Q: The target is a single-stranded DNA-binding protein from Erysipelotrichaceae, with this sequence: MINYMMLEGRLINDPQPIKLEKNLKLQFQLEFNYFGNKTGVINCSVWNEKAKELTYLEKGMKIVAAGSLVPLEWDNKKTGLKSHGHEFRITDARKID

The starting design is an 83-residue minibinder: GIKNVHIKVELDDQVKEVPVILKKPGDIKMVKLQFDDKKVKKIVLLVYNEEDGSVEVIPVAYDKDHNAVDLSKIKLKITVEIN

A model of the two together, with the target as the first chain:
């Protein structure tokens, strides 16, 4: 079963570090184009050694990133049901120009 | 508790001083510093407020092309003071 995604996008915020026990996580959002003239935003994470390699990233930088789609769940207080979302877990990325 | 951390970063002759406020155990901050140096253009400090009350500072150095620079090959000194 394949779970792989590659996006070219621009950071819309500075990466935020999170320490989770023994792990380092960086979180940021990428703006990407679809249908040529429309944009979307996806939540991104990168972990550990790859996170350290990418701490130089800043809002406005353009990158090409590869990774996998990871499901997210949380409780919805309005419905009493679980809500679902997704996160782009980046395993490789580099700044473009 | 709240910690006031003062970090002094020395790269060769360049000195930069950074205050960091850590609000609770388990916090982490990133501090980005620019340098005018042949090998090192930027240093990112990862500042950990450990659960045991200690403060750990881990530097990551980058050249002009955003490649990691081996810390053993540069004259980098970091001094941490907690007030």
């Amino acid at each position: 079963m394949i779970n792989y995604m590659m996006l070219e996008g621009r950071l819309i915020n500075d990466p935020q570090p999170i320490k989770l026990e023994k792990n380092l996580k960086l979180q940021f959002q990428l703006e990407f184009n679809y249908f040529g003239n429309k944009t979307g935003v996806i939540n991104c994470s990168v972990w550990n050694e790859k996170a350290k390699e990418l701490t130089y990233l800043e809002k406005g930088m353009k990158i090409v990133a590869a990774g996998s789609l990871v499901p997210l769940e949380w409780d919805n207080k309005k419905t009493g049901l679980k809500s679902h979302g997704h996160e782009f877990r980046i395993t490789d990325a580099r700044k473009i120009d | 508790g709240i910690k006031n951390v003062h970090i002094k970063v020395e790269l060769d002759d360049q000195v930069k001083e950074v205050p960091v406020i850590l609000k609770k155990p388990g916090d982490i901050k990133m501090v980005k510093l620019q340098f005018d140096d042949k090998k090192v253009k930027k240093i990112v400090l990862l500042v950990y407020n450990e659960e045991d009350g200690s403060v750990e500072v881990i530097p990551v150095a980058y050249d002009k092309d955003h490649n990691a620079v081996d810390l053993s090959k540069i004259k980098l000194k970091i001094t941490v003071e907690i007030n």

Where do they meet?

A: The site spans the target's strand residues P17, I18, K19, L24, L26 and K95, helical K52 and E53, and loop residues P15 and T55 to E58. The binder faces it mainly with strands 4, 5 and 6. All structures and outcomes here are computed, not measured, with each effect coming from a comparison of predicted interfaces. Each step alters the baseline, the best binder so far.

Q: The first substitution is A68T, at a loop position with no steady target contact. Does it favour or disfavour binding?

A: It is predicted to favour binding, and T68 joins the baseline. Threonine packs against target E53, probably bridging a gap that alanine is too short to cross.

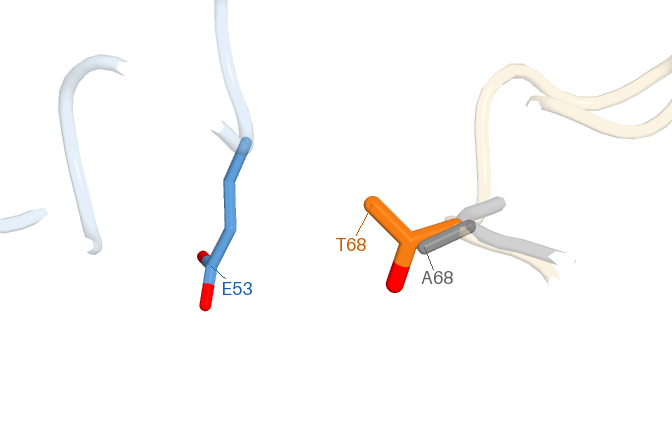
A68T beside target E53, with the old side chain gray, the new one orange and target residues blue. The close-ups each come from a single predicted structure, whose polar contacts are dashed; some don't hold up in repeat predictions, and the text doesn't count them.

Q: Next come M30Y, V44E and Y62R. M30 packs on target P15, P17, L26 and T55, and V44 on T55. Y62 lies against E53 and Y56 and hydrogen-bonds to T55 and the backbone of K52, E53 and T55. How does this compare with the baseline?

A: It probably underperforms by far, and no reliable pose emerges. Three central contacts change together, so the blame cannot be divided.

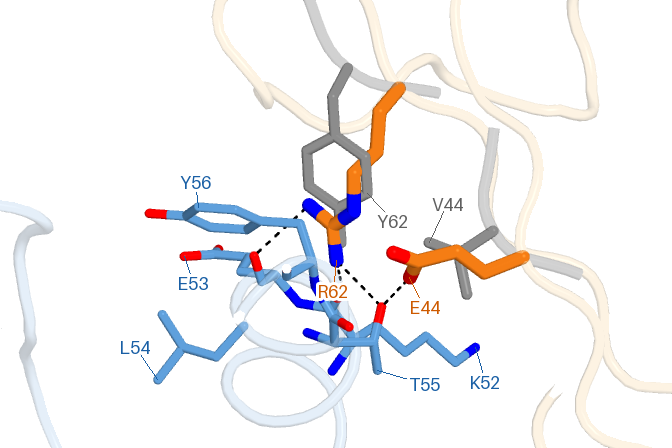
Y62R and V44E with target K52 to Y56.

Q: What is the binding consequence of V44Q alone, replacing the strand 5 valine against target T55?

A: Greatly reduced predicted binding, with no dependable pose. The spot seems to suit a compact, nonpolar side chain that favours strands; glutamine is longer and may bury an unpaired amide.

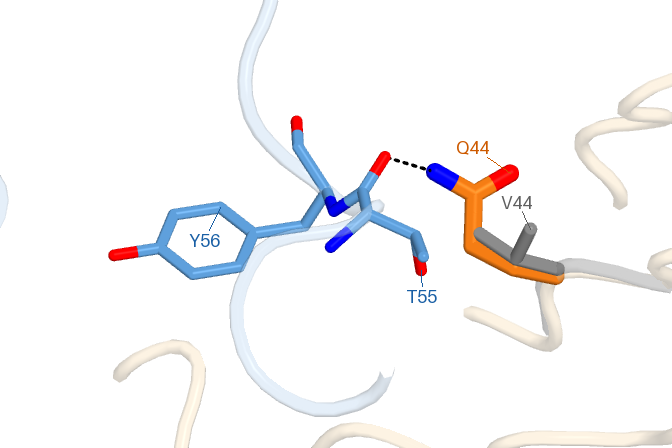
V44Q with target T55 and Y56.

Q: Now I28F, K32L, L46F and Y62F. I28 packs on target P17, I18 and K19, K32 hydrogen-bonds to the T55 and L57 backbone, L46 grazes L24, K52 and T55, and Y62 bonds and packs along K52 to Y56. Is binding weaker?

A: Yes, much weaker in the prediction, and the placement is uncertain. Leucine and phenylalanine cannot make the old side-chain hydrogen bonds, and added rings may crowd the interface, but no cause is isolated.

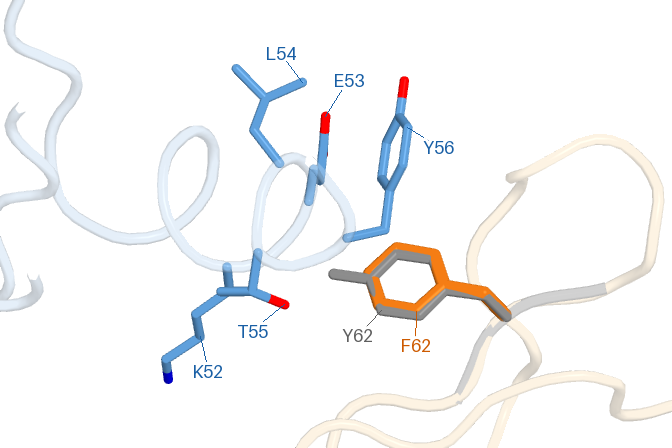
Y62F overlaid on the baseline pose, with target K52 to Y56.

Q: V15T changes a strand 2 residue with no steady target contact. Does it help or hinder binding?

A: Neither, as modelled, so the baseline stays. Threonine also makes no lasting contact, and its similar branched shape probably suits the strand.

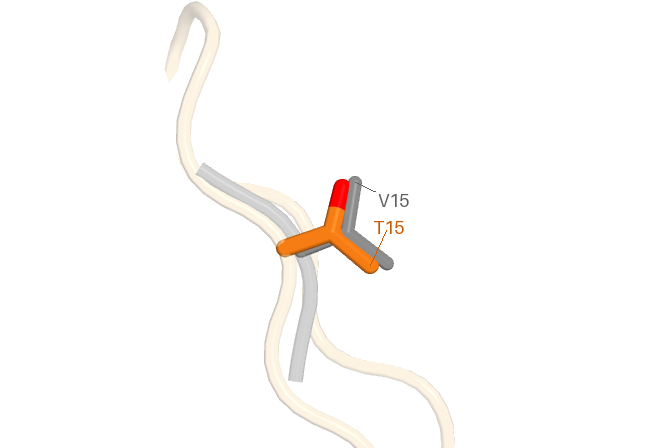
V15T, with no target residue near enough to draw.

Q: Take Y48P, H66G and T68A. Y48 rests on target K19, H66 on Y56 and K95, and T68 on E53. How does the variant fare?

A: It probably falls far below the baseline, and it has no trustworthy pose. Three contacting side chains shrink, and proline removes a backbone hydrogen-bond donor, which may disrupt strand 5.

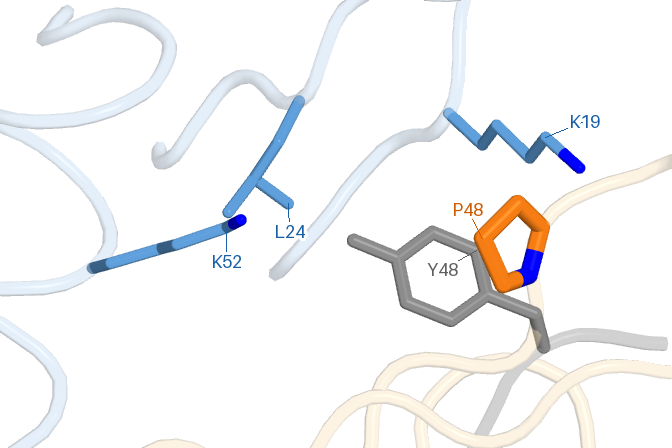
Y48P overlaid on the baseline pose, with target K19, L24 and K52.

Q: What follows from I28Y, E50M, V60I and Y62E? I28 covers target P17 to K19, E50 forms a salt bridge with K19, V60 packs on K52, and Y62 lies along K52 to Y56.

A: Sharply reduced predicted binding, in a shifted pose. Y28 keeps only P17, M50 packs on K19, I60 reaches K52 and T55, and E62 just brushes T55 and Y56. Binder L46 and Y48 gain contacts, but M30 loses target P15, L26 and T55. The shift seems to sacrifice central packing, and E62 may be repelled by target E53.

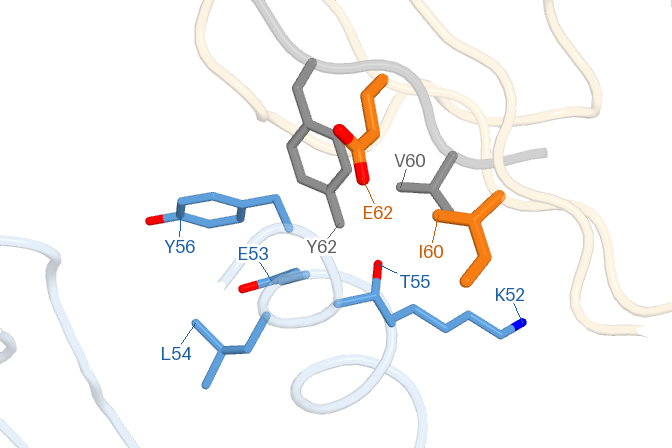
Y62E and V60I with target K52 to Y56.

Q: Consider G26L, I28V, S54T and T68P. G26 skims target K19, I28 packs on P17 to K19, S54 has no steady contact, and T68 meets E53. Do these weaken binding?

A: Yes, severely by the prediction, which finds no convincing pose. Replacing glycine or adding proline can strain a backbone, and valine offers less surface than isoleucine; any of these could contribute.

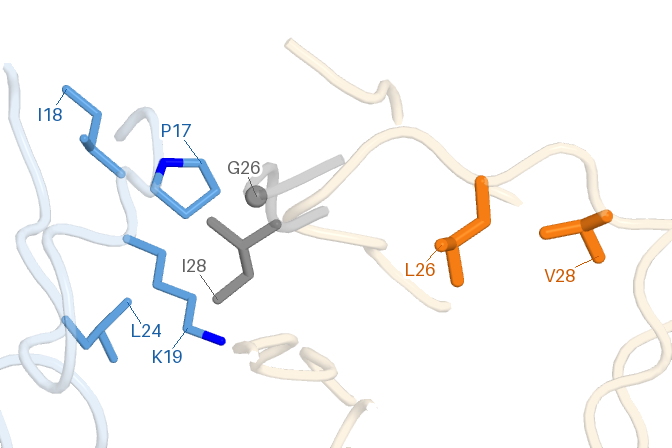
I28V and G26L overlaid on the baseline pose, with target P17, I18, K19 and L24.

Q: Next are K42R, V44T, L46F and V60A. K42 pairs with target E58, V44 packs on T55, L46 grazes L24, K52 and T55, and V60 packs on K52. Is the set favourable?

A: It is predicted to disfavour binding strongly. Yet R42 keeps E58 and adds Y56, T44 hydrogen-bonds to T55, and F46 packs on P17, L24, L26 and T55. A60 nearly loses K52, and target K19 switches from binder E50 to E56. The contacts do not explain so large a drop.

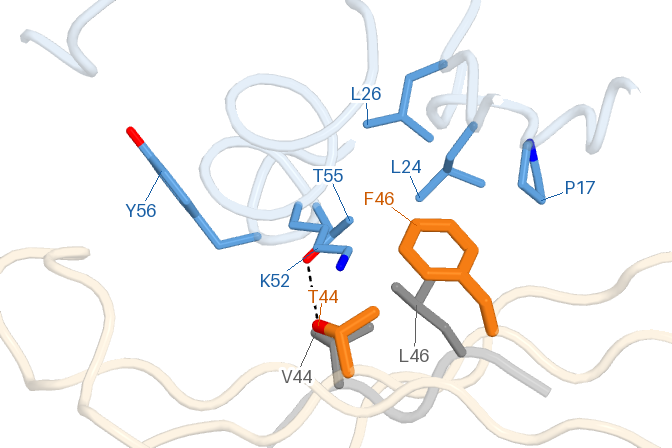
L46F and V44T with target P17, L24, L26, K52, T55 and Y56.

Q: E50D shortens the strand 5 residue that forms a salt bridge with target K19. How does it compare?

A: It probably matches the baseline and is not kept. Aspartate loses the bridge, suggesting that this charge pair contributes little.

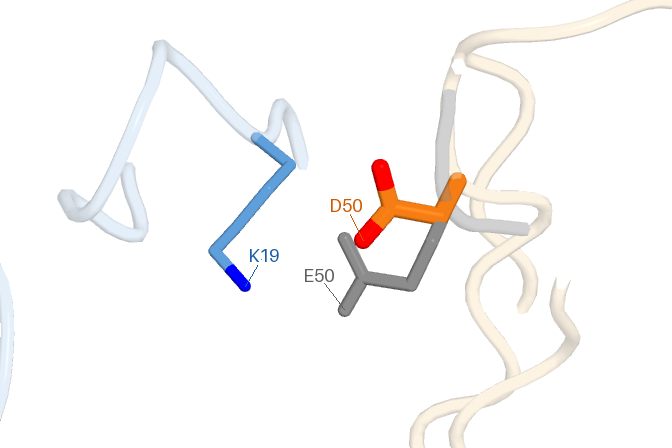
E50D with target K19.

Q: Now H6R, V15T, V60I and Y62K. H6 and V15 have no steady contacts, V60 packs on target K52, and Y62 bonds and packs along K52 to Y56. What happens to binding?

A: Enhanced binding is predicted, and all four enter the baseline. R6 and T15 stay clear of the target, I60 packs on K52, and K62 hydrogen-bonds to the K52 and E53 backbone. Binder L46 gains target L24 and E56 takes over K19 from E50, while H66 loses K95 and T68 loses E53. Lysine may suit the carbonyls at the helix end, and isoleucine may pack more fully, but neither is tested alone.

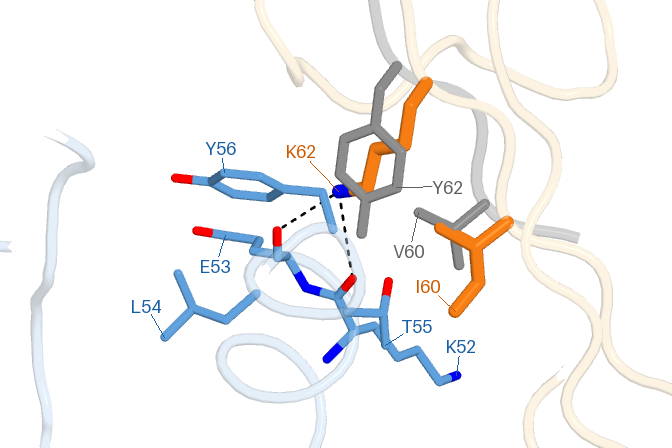
Y62K and V60I with target K52 to Y56.

Q: Then K29I, K32G and Y48H. K29 grazes target P17, K32 bonds to the T55 and L57 backbone and now pairs with E58, and Y48 packs on K19. Is this a weaker binder?

A: Yes, it is expected to be weaker. I29 and H48 keep their predecessors' contacts, whereas G32 has none. Losing lysine's hold on the target loop is the likeliest reason, though glycine may also loosen strand 4.

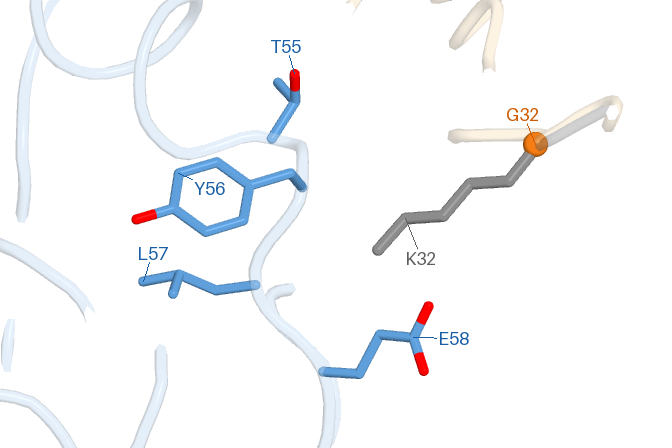
K32G with target T55 to E58.

Q: What of K42Q, L46A, E56Y and I60V? K42 and E56 form salt bridges with target E58 and K19 respectively, while L46 packs on L24 and I60 on K52. Favourable or unfavourable?

A: Heavily unfavourable for predicted binding, with no credible pose. Two charges vanish and two nonpolar side chains shrink, so the losses may accumulate.

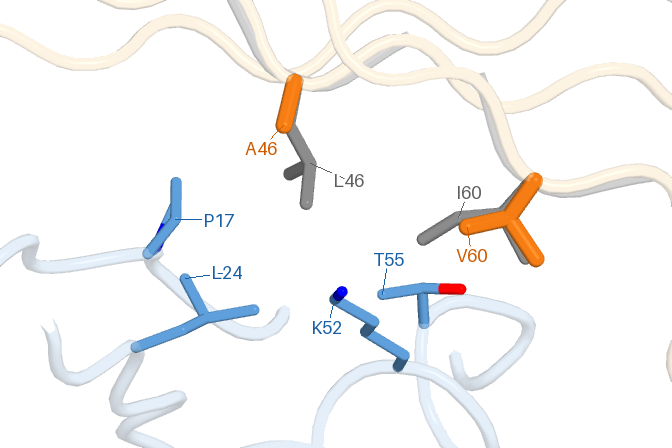
I60V and L46A overlaid on the baseline pose, with target P17, L24, K52 and T55.

Q: I2T alters a loop residue with no steady target contact. How does it stand against the baseline?

A: Probably level, so I2 stays. T2 makes no contact either. Binder L46 loses target L24 and binder E56 loses K19, hinting that both contacts are marginal.

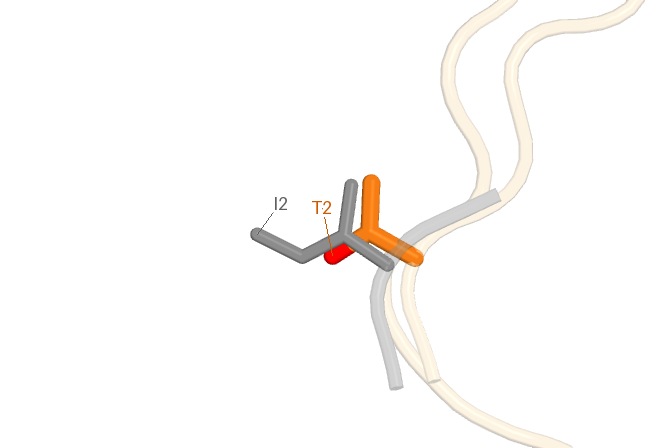
I2T, with no target residue close enough to show.

Q: Q34P changes a strand 4 residue that also lacks steady target contact. What is the consequence?

A: Much reduced binding is predicted, without a settled pose. Proline probably distorts the strand carrying binder I28, M30 and K32, harming the interface indirectly.

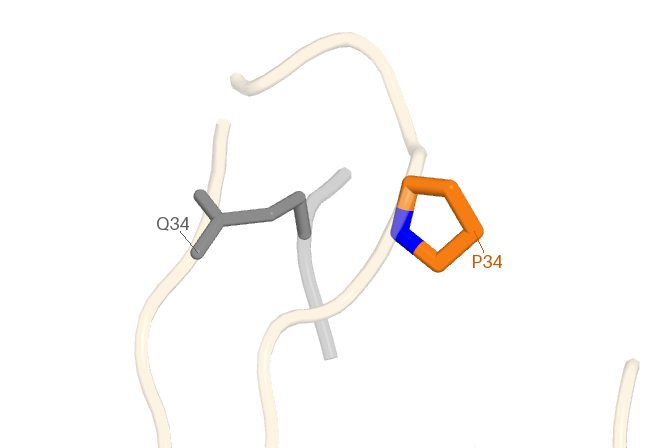
Q34P overlaid on the baseline pose, with no target residue in range.

Q: Next, K23L, K62F and D65N. K23 and D65 have no steady contacts, and K62 bonds to the backbone of target K52 and E53. Does binding weaken?

A: No, it is predicted to strengthen, and all three carry forward. F62 packs on target E53 and Y56, while L23 and N65 make no steady contact. Binder H66 regains K95, T68 regains E53, and K42 bonds to the Y56 backbone; the K32 and E56 salt bridges and L46's packing lapse. Aromatic packing plausibly helps, though the credit is shared. The earlier set containing F62 may have suffered from its other substitutions.

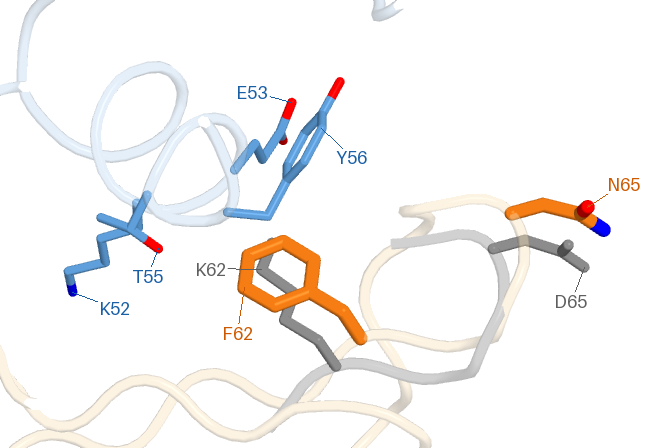
K62F and D65N with target K52, E53, T55 and Y56.

Q: V18T affects a binder loop residue with no steady target contact. Does it favour binding?

A: It strongly disfavours predicted binding, leaving the pose unresolved. Contacts offer no explanation; perhaps this valine supports the binder's fold, where a hydroxyl fits poorly.

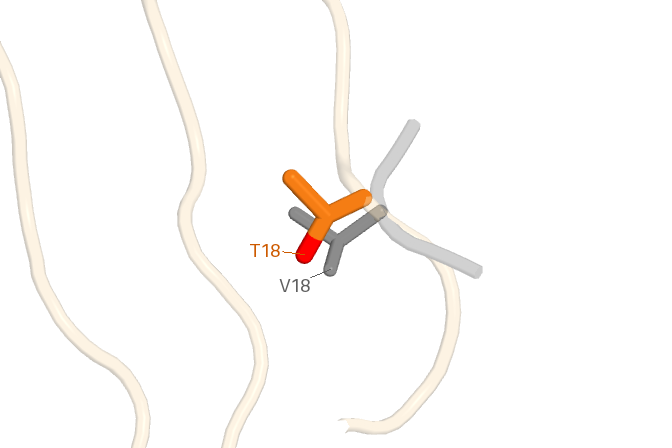
V18T overlaid on the baseline pose, with no target residue nearby.

Q: Now I28V, V44P, L46F and T68F. I28 packs on target P17 to K19, V44 on T55 and T68 on E53, while L46 brushes P17, L24, K52 and T55. How does this variant compare?

A: It probably does far worse than the baseline. V28 and P44 keep the old contacts, F46 packs on P17, L24, L26 and T55, F68 adds K52, and binder F62 adds T55. These gains do not account for the result; proline in strand 5 or crowding by F46 might.

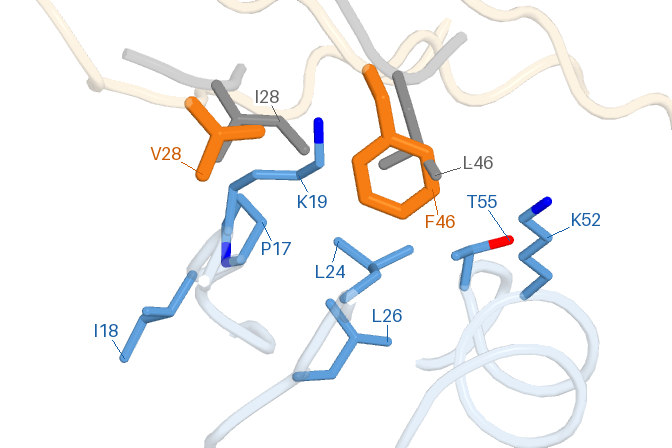
I28V and L46F with target P17 to K19, L24, L26, K52 and T55.

Q: Take Y48K, I58L and F62E. Y48 packs on target K19, I58 grazes K52, and F62 packs on E53 and Y56. What is the effect on binding?

A: A large predicted reduction. K48 only skims target L20 and E21, L58 has no steady contact, and E62 trades its packing for a hydrogen bond to T55. Binder L46 gains P17 and L24, but M30 loses L26 and K42 loses Y56 and E58. Both lost rings give way to charges near like charges, target K19 and E53, which may explain it.

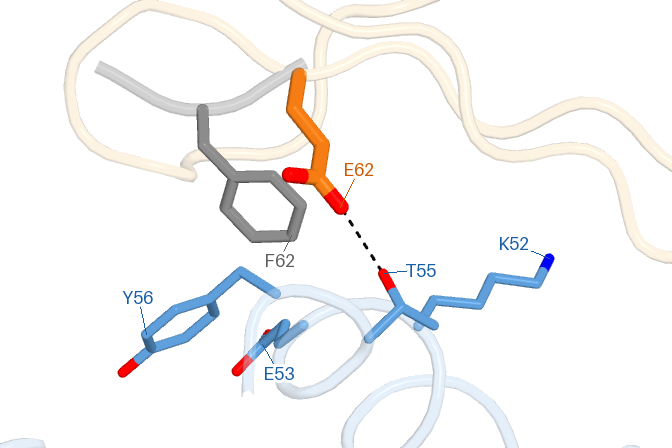
F62E with target K52, E53, T55 and Y56.

Q: Which design is best overall?

A: The one from step 16, carrying H6R, V15T, K23L, V60I, Y62F, D65N and A68T relative to the start. It is predicted to bind far better, with a confidently modelled interface. Its sequence is: GIKNVRIKVELDDQTKEVPVILLKPGDIKMVKLQFDDKKVKKIVLLVYNEEDGSVEVIPIAFDKNHNTVDLSKIKLKITVEIN

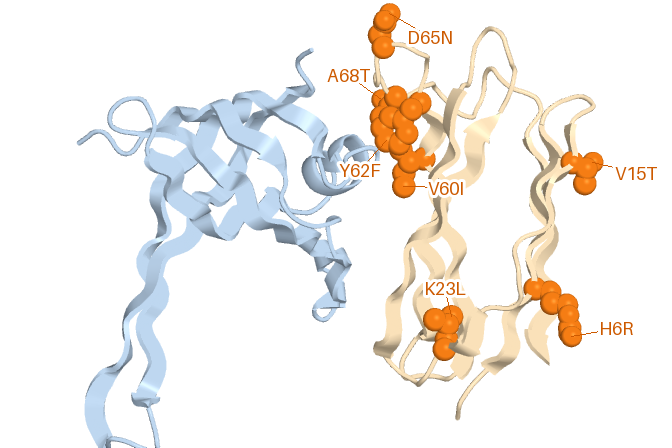
The final complex, with the target pale blue, the binder pale orange and side chains that differ from the start as orange spheres.

Q: What does this target want from a binder?

A: The predictions favour nonpolar I28 and M30 over the target's P17 patch, compact V44 against T55, and I60 against K52. They favour lysines at 32 and 42, reaching the backbone of the target's T55 to L57 loop and its acidic E58. An aromatic suits position 62, against E53 and Y56, though lysine also serves. Y48 on K19, H66 on Y56 and K95, and T68 on E53 complete the interface. Of these, only positions 44 and 68 are tested singly, and the salt bridge to K19 appears dispensable.

They disfavour glutamine at 44, threonine at 18 and proline in the contacting strands. Glutamate at 62, phenylalanine at 46 and glycine at 32 appear only in poorer combinations, so they warrant caution, even where they add contacts.